A proline in an arginine-rich loop marks this site on acyl-CoA thioester hydrolase. Nearby are a second positively charged loop and strands that offer both hydrophobic side chains and backbone hydrogen bonds. The binder is a helical protein of 76 residues.

Target sequence: MTGRAATGQEAPHAGGRESRSDLRVRYAETDAMGVAHHANYPVWFEVGRSDLMRELGLPYSEVEARGYFLMLSGLNVEYRRAARYDDALTLLTRVSALRSRTVTFSYALLRGDELLATGETRHIATDRQYRPARLPGDVVALLGG

Starting binder: MTDEEKTQLALSLIKNGRTDDGFAIIIAMAFEMNNEQRRALYLRAQRAAKANGNADFLELVEEVYEQFLGEPIPEN

Modelled complex:
């Protein structure tokens, strides 16, 4: 969807691969100076990838009910500017790499047009016993667009 | 069991066709290791995969290495 058509903007390129999550920095997430603690960013990333998965029709609860678990094996955050109490944030989440047993999500956190942070989470698909599992073909197709 | 004993068990399981069982041990160990230890463990697993001629196991080792280390596995 476009600018003024922006409420519902410019879906043609996403194919469900990029998700937008709206977040507002809560008081409990900040220090005495109103600056968000760095440990909150991975939690916000989780919101983002959960939203993306839900939008793709693959809520984590359903994937896990089928016996597949996306175990977090790696996390990267690059902090560029601080988020502050009551900031309205946009988190953009996308699948940036996909193989038969692995998924990588990438994140961009913005305040308006200002980039505050970027990040990446890397996941391994397993069963309940930590055995690597090939994701079902329908799951791979949906994650891959 | 020690890390070396677990590694030998895992590699033995893989050699005997129980690849998923062996690699589950390797993954569980990797979660408790630093990146230097992970690199060493996965390079051993890669060498074992190449020696076996097991393409599926090699693919798994390379995928999982990248997911833990954030970089492609180096060539042996």
């Amino acid at each position: 969807m476009t600018g003024r058509a922006a409420t519902g903007q410019e879906a043609p390129h996403a194919g469900g691969r990029e998700s937008r999550s709206d977040l507002r920095v809560r008081y409990a997430e900040t220090d005495a100076m109103g600056v968000a603690h760095h440990a909150n960013y991975p939690v916000w990333f989780e919101v983002g990838r959960s939203d993306l998965m839900r939008e793709l029709g693959l809520p984590y609860s359903e994937v896990e009910a089928r016996g597949y678990f996306l175990m977090l094996s790696g996390l990267n955050v690059e902090y560029r500017r601080a988020a502050r109490y009551d900031d309205a944030l946009t988190l953009l989440t996308r699948v940036s790499a996909l193989r038969s047993r692995t998924v990588t999500f990438s994140y961009a956190l913005l305040r308006g047009d200002e980039l505050l942070a970027t990040g990446e989470t890397r996941h391994i698909a397993t069963d309940r016993q930590y055995r690597p599992a090939r994701l079902p073909g329908d799951v791979v197709a949906l994650l891959g667009g | 069991m020690t890390d070396e004993e677990k590694t030998q068990l895992a590699l033995s399981l893989i050699k005997n066709g129980r690849t998923d069982d062996g690699f589950a041990i390797i993954i569980a160990m990797a979660f408790e290791m630093n990146n230097e230890q992970r690199r060493a463990l996965y390079l051993r697993a890669q060498r074992a995969a190449k020696a076996n001629g097991n393409a599926d196991f090699l693919e798994l080792v390379e995928e999982v290495y990248e997911q833990f280390l954030g970089e492609p596995i180096p060539e042996n």

All structures and binding outcomes here come from computation, and none has been measured. Each variant is made from and compared with the baseline, the best design so far.

## Variant 1: two threonines

Will E59T and E63T let the binder engage the target more strongly?

Result: No, far less strongly, by prediction. On binder helix 4, Glu59 forms a salt bridge with target Arg134, while Glu63 lies against target Arg99 and hydrogen-bonds to Ser100. Short, neutral threonines probably cannot replace these contacts, and the variant has no reliable bound structure. The start remains the baseline.

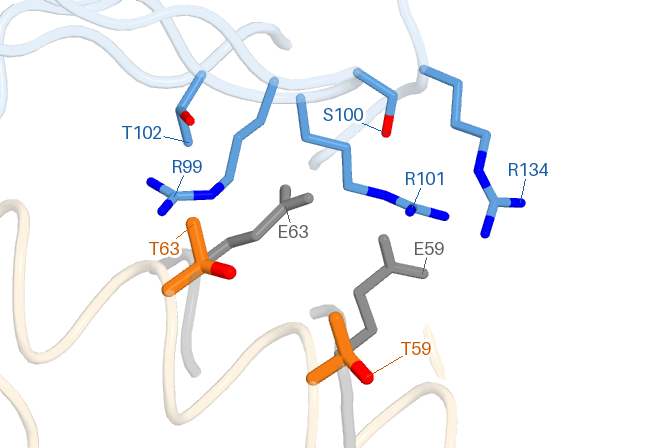
E59T and E63T beside target Arg99, Ser100, Arg101 and Arg134, with old side chains gray, new ones orange and target residues blue. Each close-up shows one of several predicted models, with close polar atoms joined by dashes; the discussion ignores those that don't recur across predictions.

## Variant 2: leucine and glutamine

What is the verdict on I27L with E63Q: tighter, looser or the same binding?

Result: About the same predicted binding. On binder helix 2, Leu27 trades isoleucine's contact with target Pro132 for Ile124 and Tyr130. Binder Gln63 still meets target Arg99 and Ser100, as an amide can pack and hydrogen-bond without a charge. Neither change is kept.

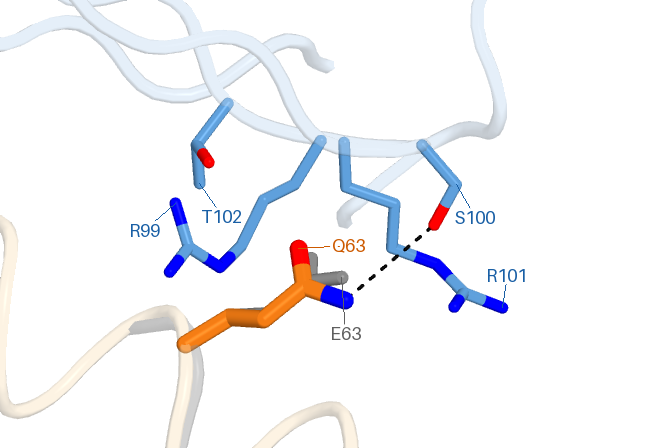
E63Q beside target Arg99, Ser100, Arg101 and Thr102.

## Variant 3: methionine and alanine

Does binding survive F23M and V64A intact?

Result: Yes, and it is predicted to improve. Binder Met23 rests on target Pro132 as phenylalanine does, while Ala64 only grazes target Ile124, valine's packing partner. Binder Glu59 gains a salt bridge to target Arg101, and Glu63 stops packing against target Arg99. Slimmer side chains may let the helices settle differently, though neither change is tested alone. This becomes the baseline.

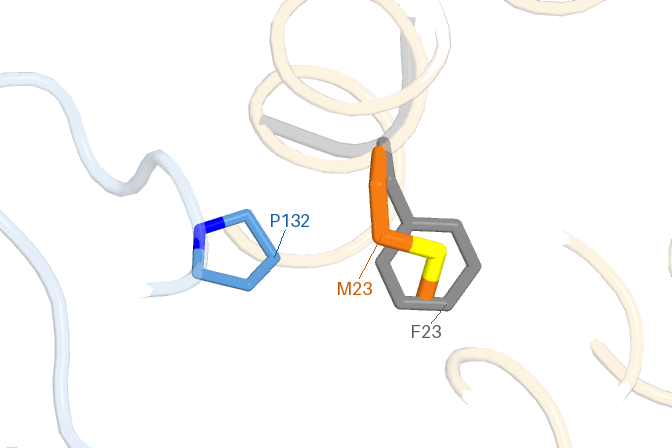
F23M at target Pro132, with the old binder overlaid on the new pose.

## Variant 4: positions 52 and 60

Will the target be bound less tightly after N52M and L60F?

Result: No, about equally tightly in the model. Binder position 52, on helix 3, has no lasting target contact either way, and Phe60 takes over leucine's packing against target Arg101 and Pro132. Binder Asp56 gains salt bridges to target Arg101 and Arg134, but losses, including binder Glu59's bridge to Arg101, may offset them. The baseline stands.

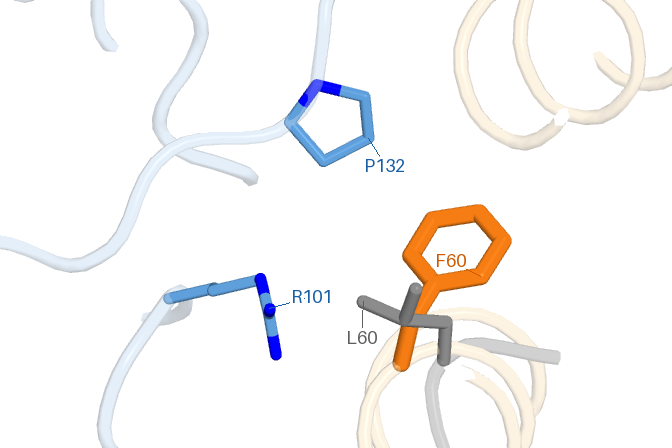
L60F beside target Arg101 and Pro132.

## Variant 5: the end of helix 4

Will Q67L and G70W give the binder a stronger hold?

Result: No, a far weaker one is predicted. Binder Gln67 hydrogen-bonds to target Thr104 and the backbone of Val103 and His123, which a leucine side chain cannot do. Tryptophan also adds bulk to a binder loop where Gly70 just brushes target Arg122. Either could explain why no convincing complex emerges, and both are dropped.

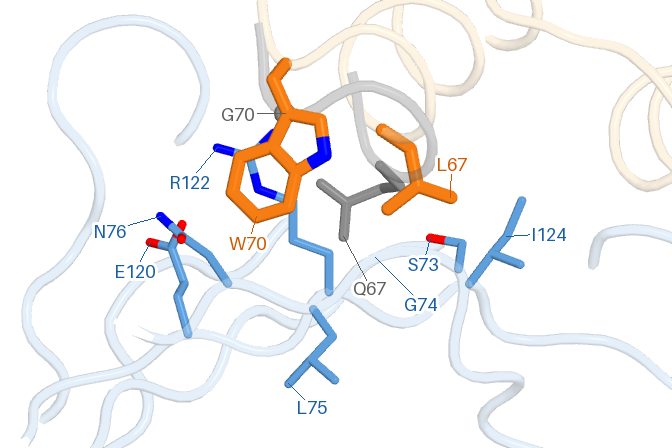
Q67L and G70W near target Ser73, Gly74, Arg122 and Ile124.

## Variant 6: asparagine at 24

Is binding tighter, looser or the same with A24N?

Result: Much looser, as computed. Binder Ala24, on helix 2, nestles against target Tyr130 and Arg131. Asparagine holds a polar amide close to the helix, where it may lack room or partners, but the variant's placement is too uncertain to tell. Alanine stays.

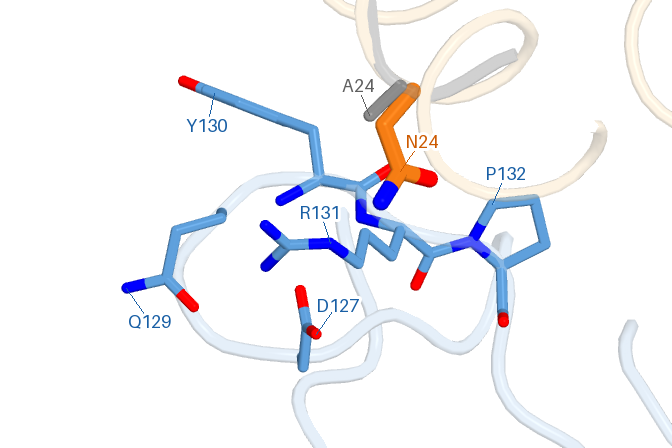
A24N overlaid on the earlier design's pose, near target Gln129, Tyr130 and Arg131.

## Variant 7: along helix 2

Does binding come through D20F and A28G intact?

Result: No, it is predicted to weaken sharply, with no dependable pose. In the baseline, binder Asp20 lies against target Arg131, and binder Ala28 against target Tyr130. Phenylalanine removes a negative charge beside the arginine, while glycine removes a methyl group and can destabilize a helix. Both may contribute, and neither is kept.

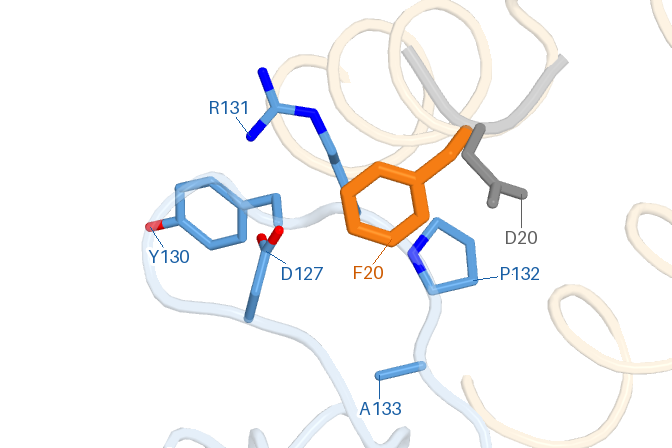
D20F overlaid on the earlier design's pose, near target Tyr130, Arg131 and Pro132.

## Variant 8: glutamine and isoleucine

Will the target be held less tightly after E63Q and L69I?

Result: Yes, less tightly, by prediction. In this baseline, binder Glu63 forms a salt bridge with target Arg101. Gln63 only skims that loop, and binder Glu59 loses its own bridge to Arg101. Binder position 69 hardly reaches target Arg122 either way. Charge at 63 may matter more than in variant 2, which has no such bridge to lose. The baseline holds.

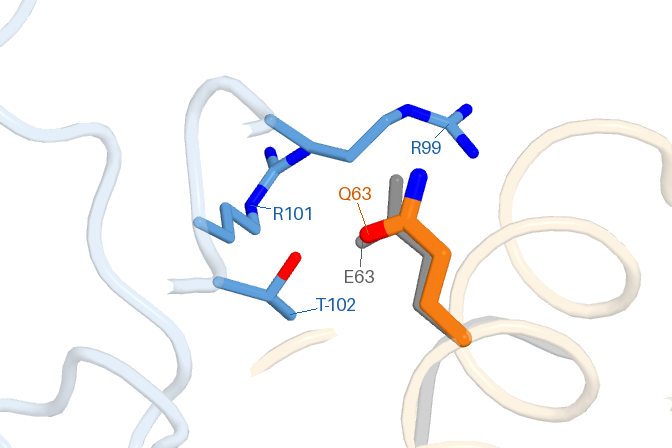
E63Q beside target Arg99, Arg101 and Thr102.

## Variant 9: a shorter acid

Will E66D let the binder engage the target more strongly?

Result: No, about as strongly in the model. Binder Glu66, on helix 4, makes only glancing contact with target Arg122, and Asp66 is similarly marginal near Arg99 and Arg122. Binder Gln67 loses its hydrogen bond to target Thr104 at little apparent cost. This edge position seems to accept either acid, and Glu66 stays.

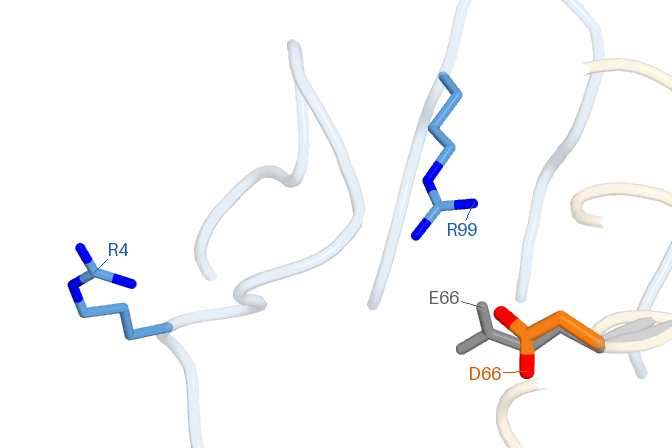
E66D with target Arg4 and Arg99.

## Variant 10: two lysines

What is the verdict on L60K with E63K: tighter, looser or the same?

Result: Far looser predicted binding, without a credible pose. Binder Leu60 normally covers target Arg101 and Pro132, and binder Glu63 pairs with Arg101. Putting two positive charges in their place probably repels that arginine and spoils the packing. Both changes are discarded.

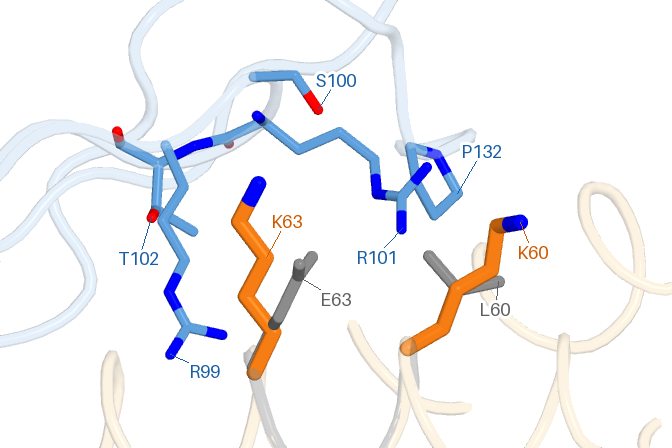
L60K and E63K overlaid on the earlier design's pose, near target Arg99, Arg101 and Pro132.

## Variant 11: lysine and serine

Does binding survive D21K and L69S intact?

Result: No, it is expected to weaken greatly, and the binder cannot be placed reliably. Binder Asp21, on helix 2, forms a salt bridge with target Arg131, whereas binder Leu69 scarcely meets target Arg122. Charge reversal is the likelier cause, though serine could also disturb the binder's own packing. The baseline is unchanged.

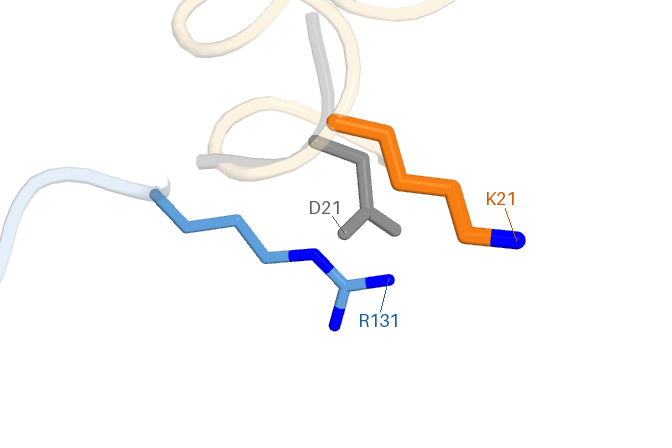
D21K beside target Arg131.

## Variant 12: tyrosine and arginine

Will the target be bound less tightly after L60Y and Q67R?

Result: Yes, far less tightly, as modelled, with no trustworthy pose. Binder position 60 accepts a ring against target Arg101 and Pro132 in variant 4, but tyrosine adds a hydroxyl. Arginine replaces binder Gln67's amide, which bonds to the target's strands, with a longer, positive group near target Arg122. Either may be at fault, and neither is kept.

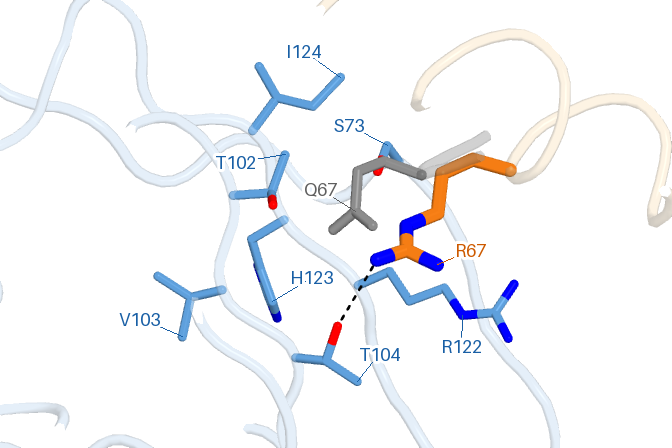
Q67R among target Ser73, Val103, Thr104, Arg122 and His123.

## Variant 13: leucine and phenylalanine

Will I27L and L60F let the binder grip the target more strongly?

Result: Yes, far more strongly, by prediction. Binder Leu27 keeps isoleucine's contact with target Pro132 but not Tyr130, and binder Phe60 covers target Arg101 and Pro132 as leucine does. Binder Met23 now reaches target Arg101, and Asp56 bridges to target Arg101 and Arg134.

Each change appears earlier in a neutral pair, so they may fit around the proline best together. Variant 4 gains the same salt bridges, so contacts do not fully explain the gain. This becomes the baseline.

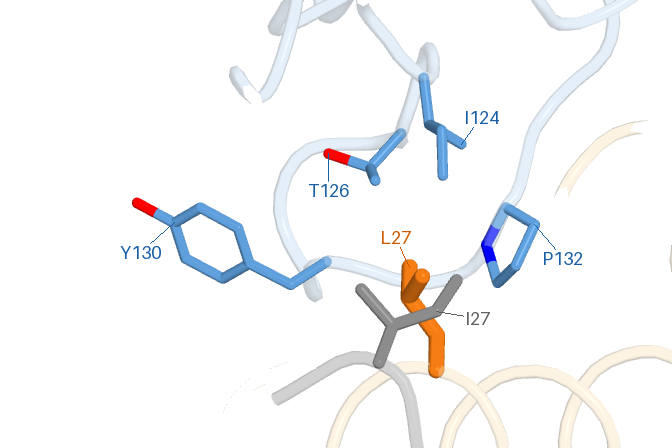
I27L among target Ile124, Thr126, Tyr130 and Pro132.

## Variant 14: lysine at 24

Does A24K make binding tighter, looser or the same?

Result: Tighter, in the prediction. Binder Lys24 keeps alanine's packing against target Arg131 and adds a hydrogen bond to the backbone of target Gln129, although binder Phe68 loses a backbone hydrogen bond with target Arg122. Unlike asparagine, lysine can presumably lay a hydrocarbon stem along the arginine and carry its polar tip beyond it. The change joins the baseline.

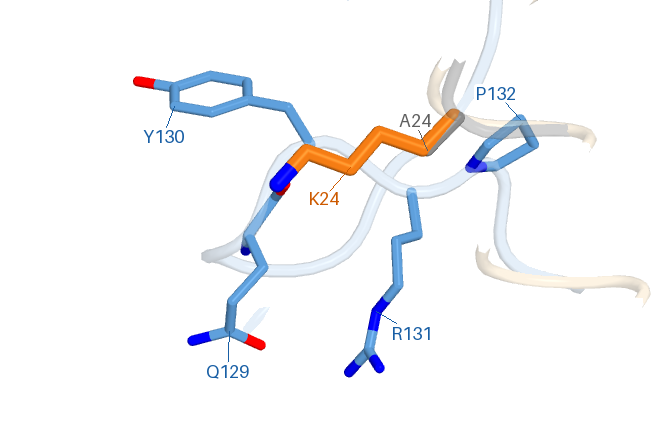
A24K beside target Gln129, Tyr130, Arg131 and Pro132.

## Variant 15: threonine and glutamate

Does binding remain intact after K24T and L27E?

Result: No, predicted binding falls steeply, leaving no clear pose. Threonine is probably too short for binder Lys24's bond to target Gln129. Glutamate puts a charge where binder Leu27 meets the target's hydrophobic Ile124 and Pro132, likely a costly mismatch. Neither is carried forward.

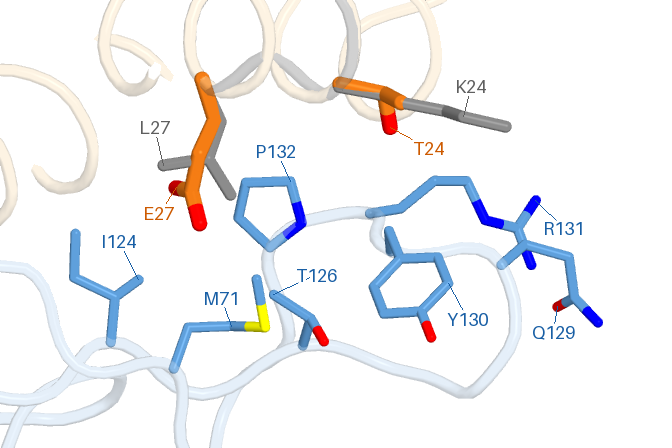
K24T and L27E overlaid on the earlier design's pose, near target Ile124, Gln129, Arg131 and Pro132.

## Variant 16: serine and arginine

Will the target be held less tightly after A64S and Q67R?

Result: Yes, much less tightly, as computed. Binder Ser64, like alanine, only grazes target Ile124. Binder Arg67 retains many of glutamine's contacts and adds a hydrogen bond to target Thr102, but loses those to the backbone of Val103 and His123. That loss is a plausible cause, consistent with variants 5 and 12, though position 67 never changes alone. The baseline stands.

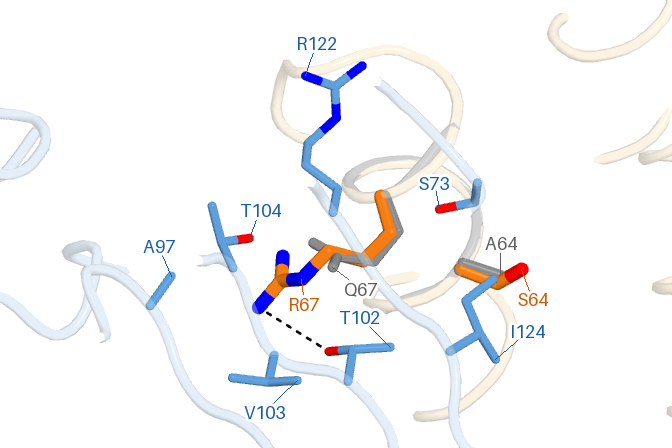
A64S and Q67R near target Thr102, Val103, Arg122 and Ile124, with the old binder overlaid on the new pose.

## Variant 17: glycine and leucine

Will F31G and E59L let the binder engage the target more strongly?

Result: No, less strongly, by prediction. Binder Gly31 gives up the ring's packing against target Met71 and Ser73. Binder Leu59 loses glutamate's salt bridges to target Arg101 and Arg134 and its hydrogen bond to Ser100. Binder Glu63 also shifts its salt bridge from target Arg101 to Arg99. Either change could account for the decline, and both are dropped.

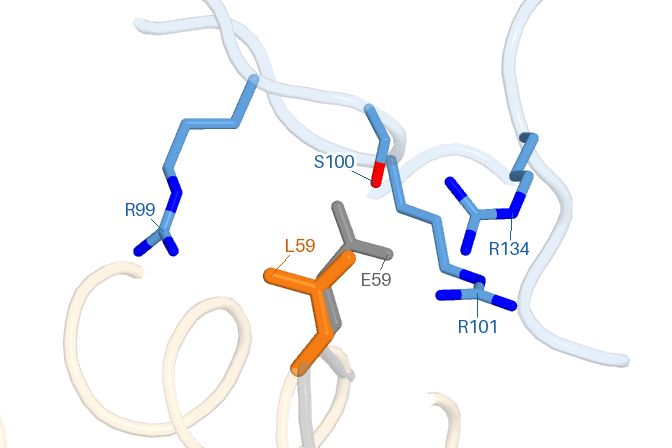
E59L beside target Arg99, Ser100, Arg101 and Arg134.

## What does this target want from a binder?

The best design is variant 14, which carries F23M, A24K, I27L, L60F and V64A and is predicted to bind far better than the start.

Its sequence: MTDEEKTQLALSLIKNGRTDDGMKIILAMAFEMNNEQRRALYLRAQRAAKANGNADFLEFVEEAYEQFLGEPIPEN

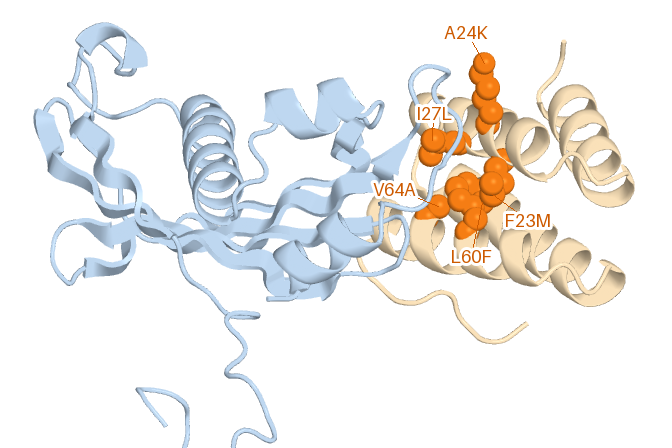
The final complex, with the target pale blue, the binder pale orange and side chains that differ from the start as orange spheres.

The predictions favor hydrophobic side chains around target Pro132, supplied by binder Met23, Leu27 and Phe60. Along the target's strands, they favor binder Gln67 for backbone hydrogen bonds, with Phe31 and Phe68 covering target Met71, Ser73 and Ile124. Alanine suffices at binder position 64, and position 24 does best with a lysine that reaches target Gln129.

They also favor acids at binder positions 56, 59 and 63, facing target Arg101 and Arg134, while binder Glu62 pairs with target Arg99.

Asparagine at binder position 24 is the clearest choice to avoid. The other warnings come from paired changes and are less certain: lysine at 21, 60 or 63, a charge at 27, glycine at 28 or 31, and replacing Gln67.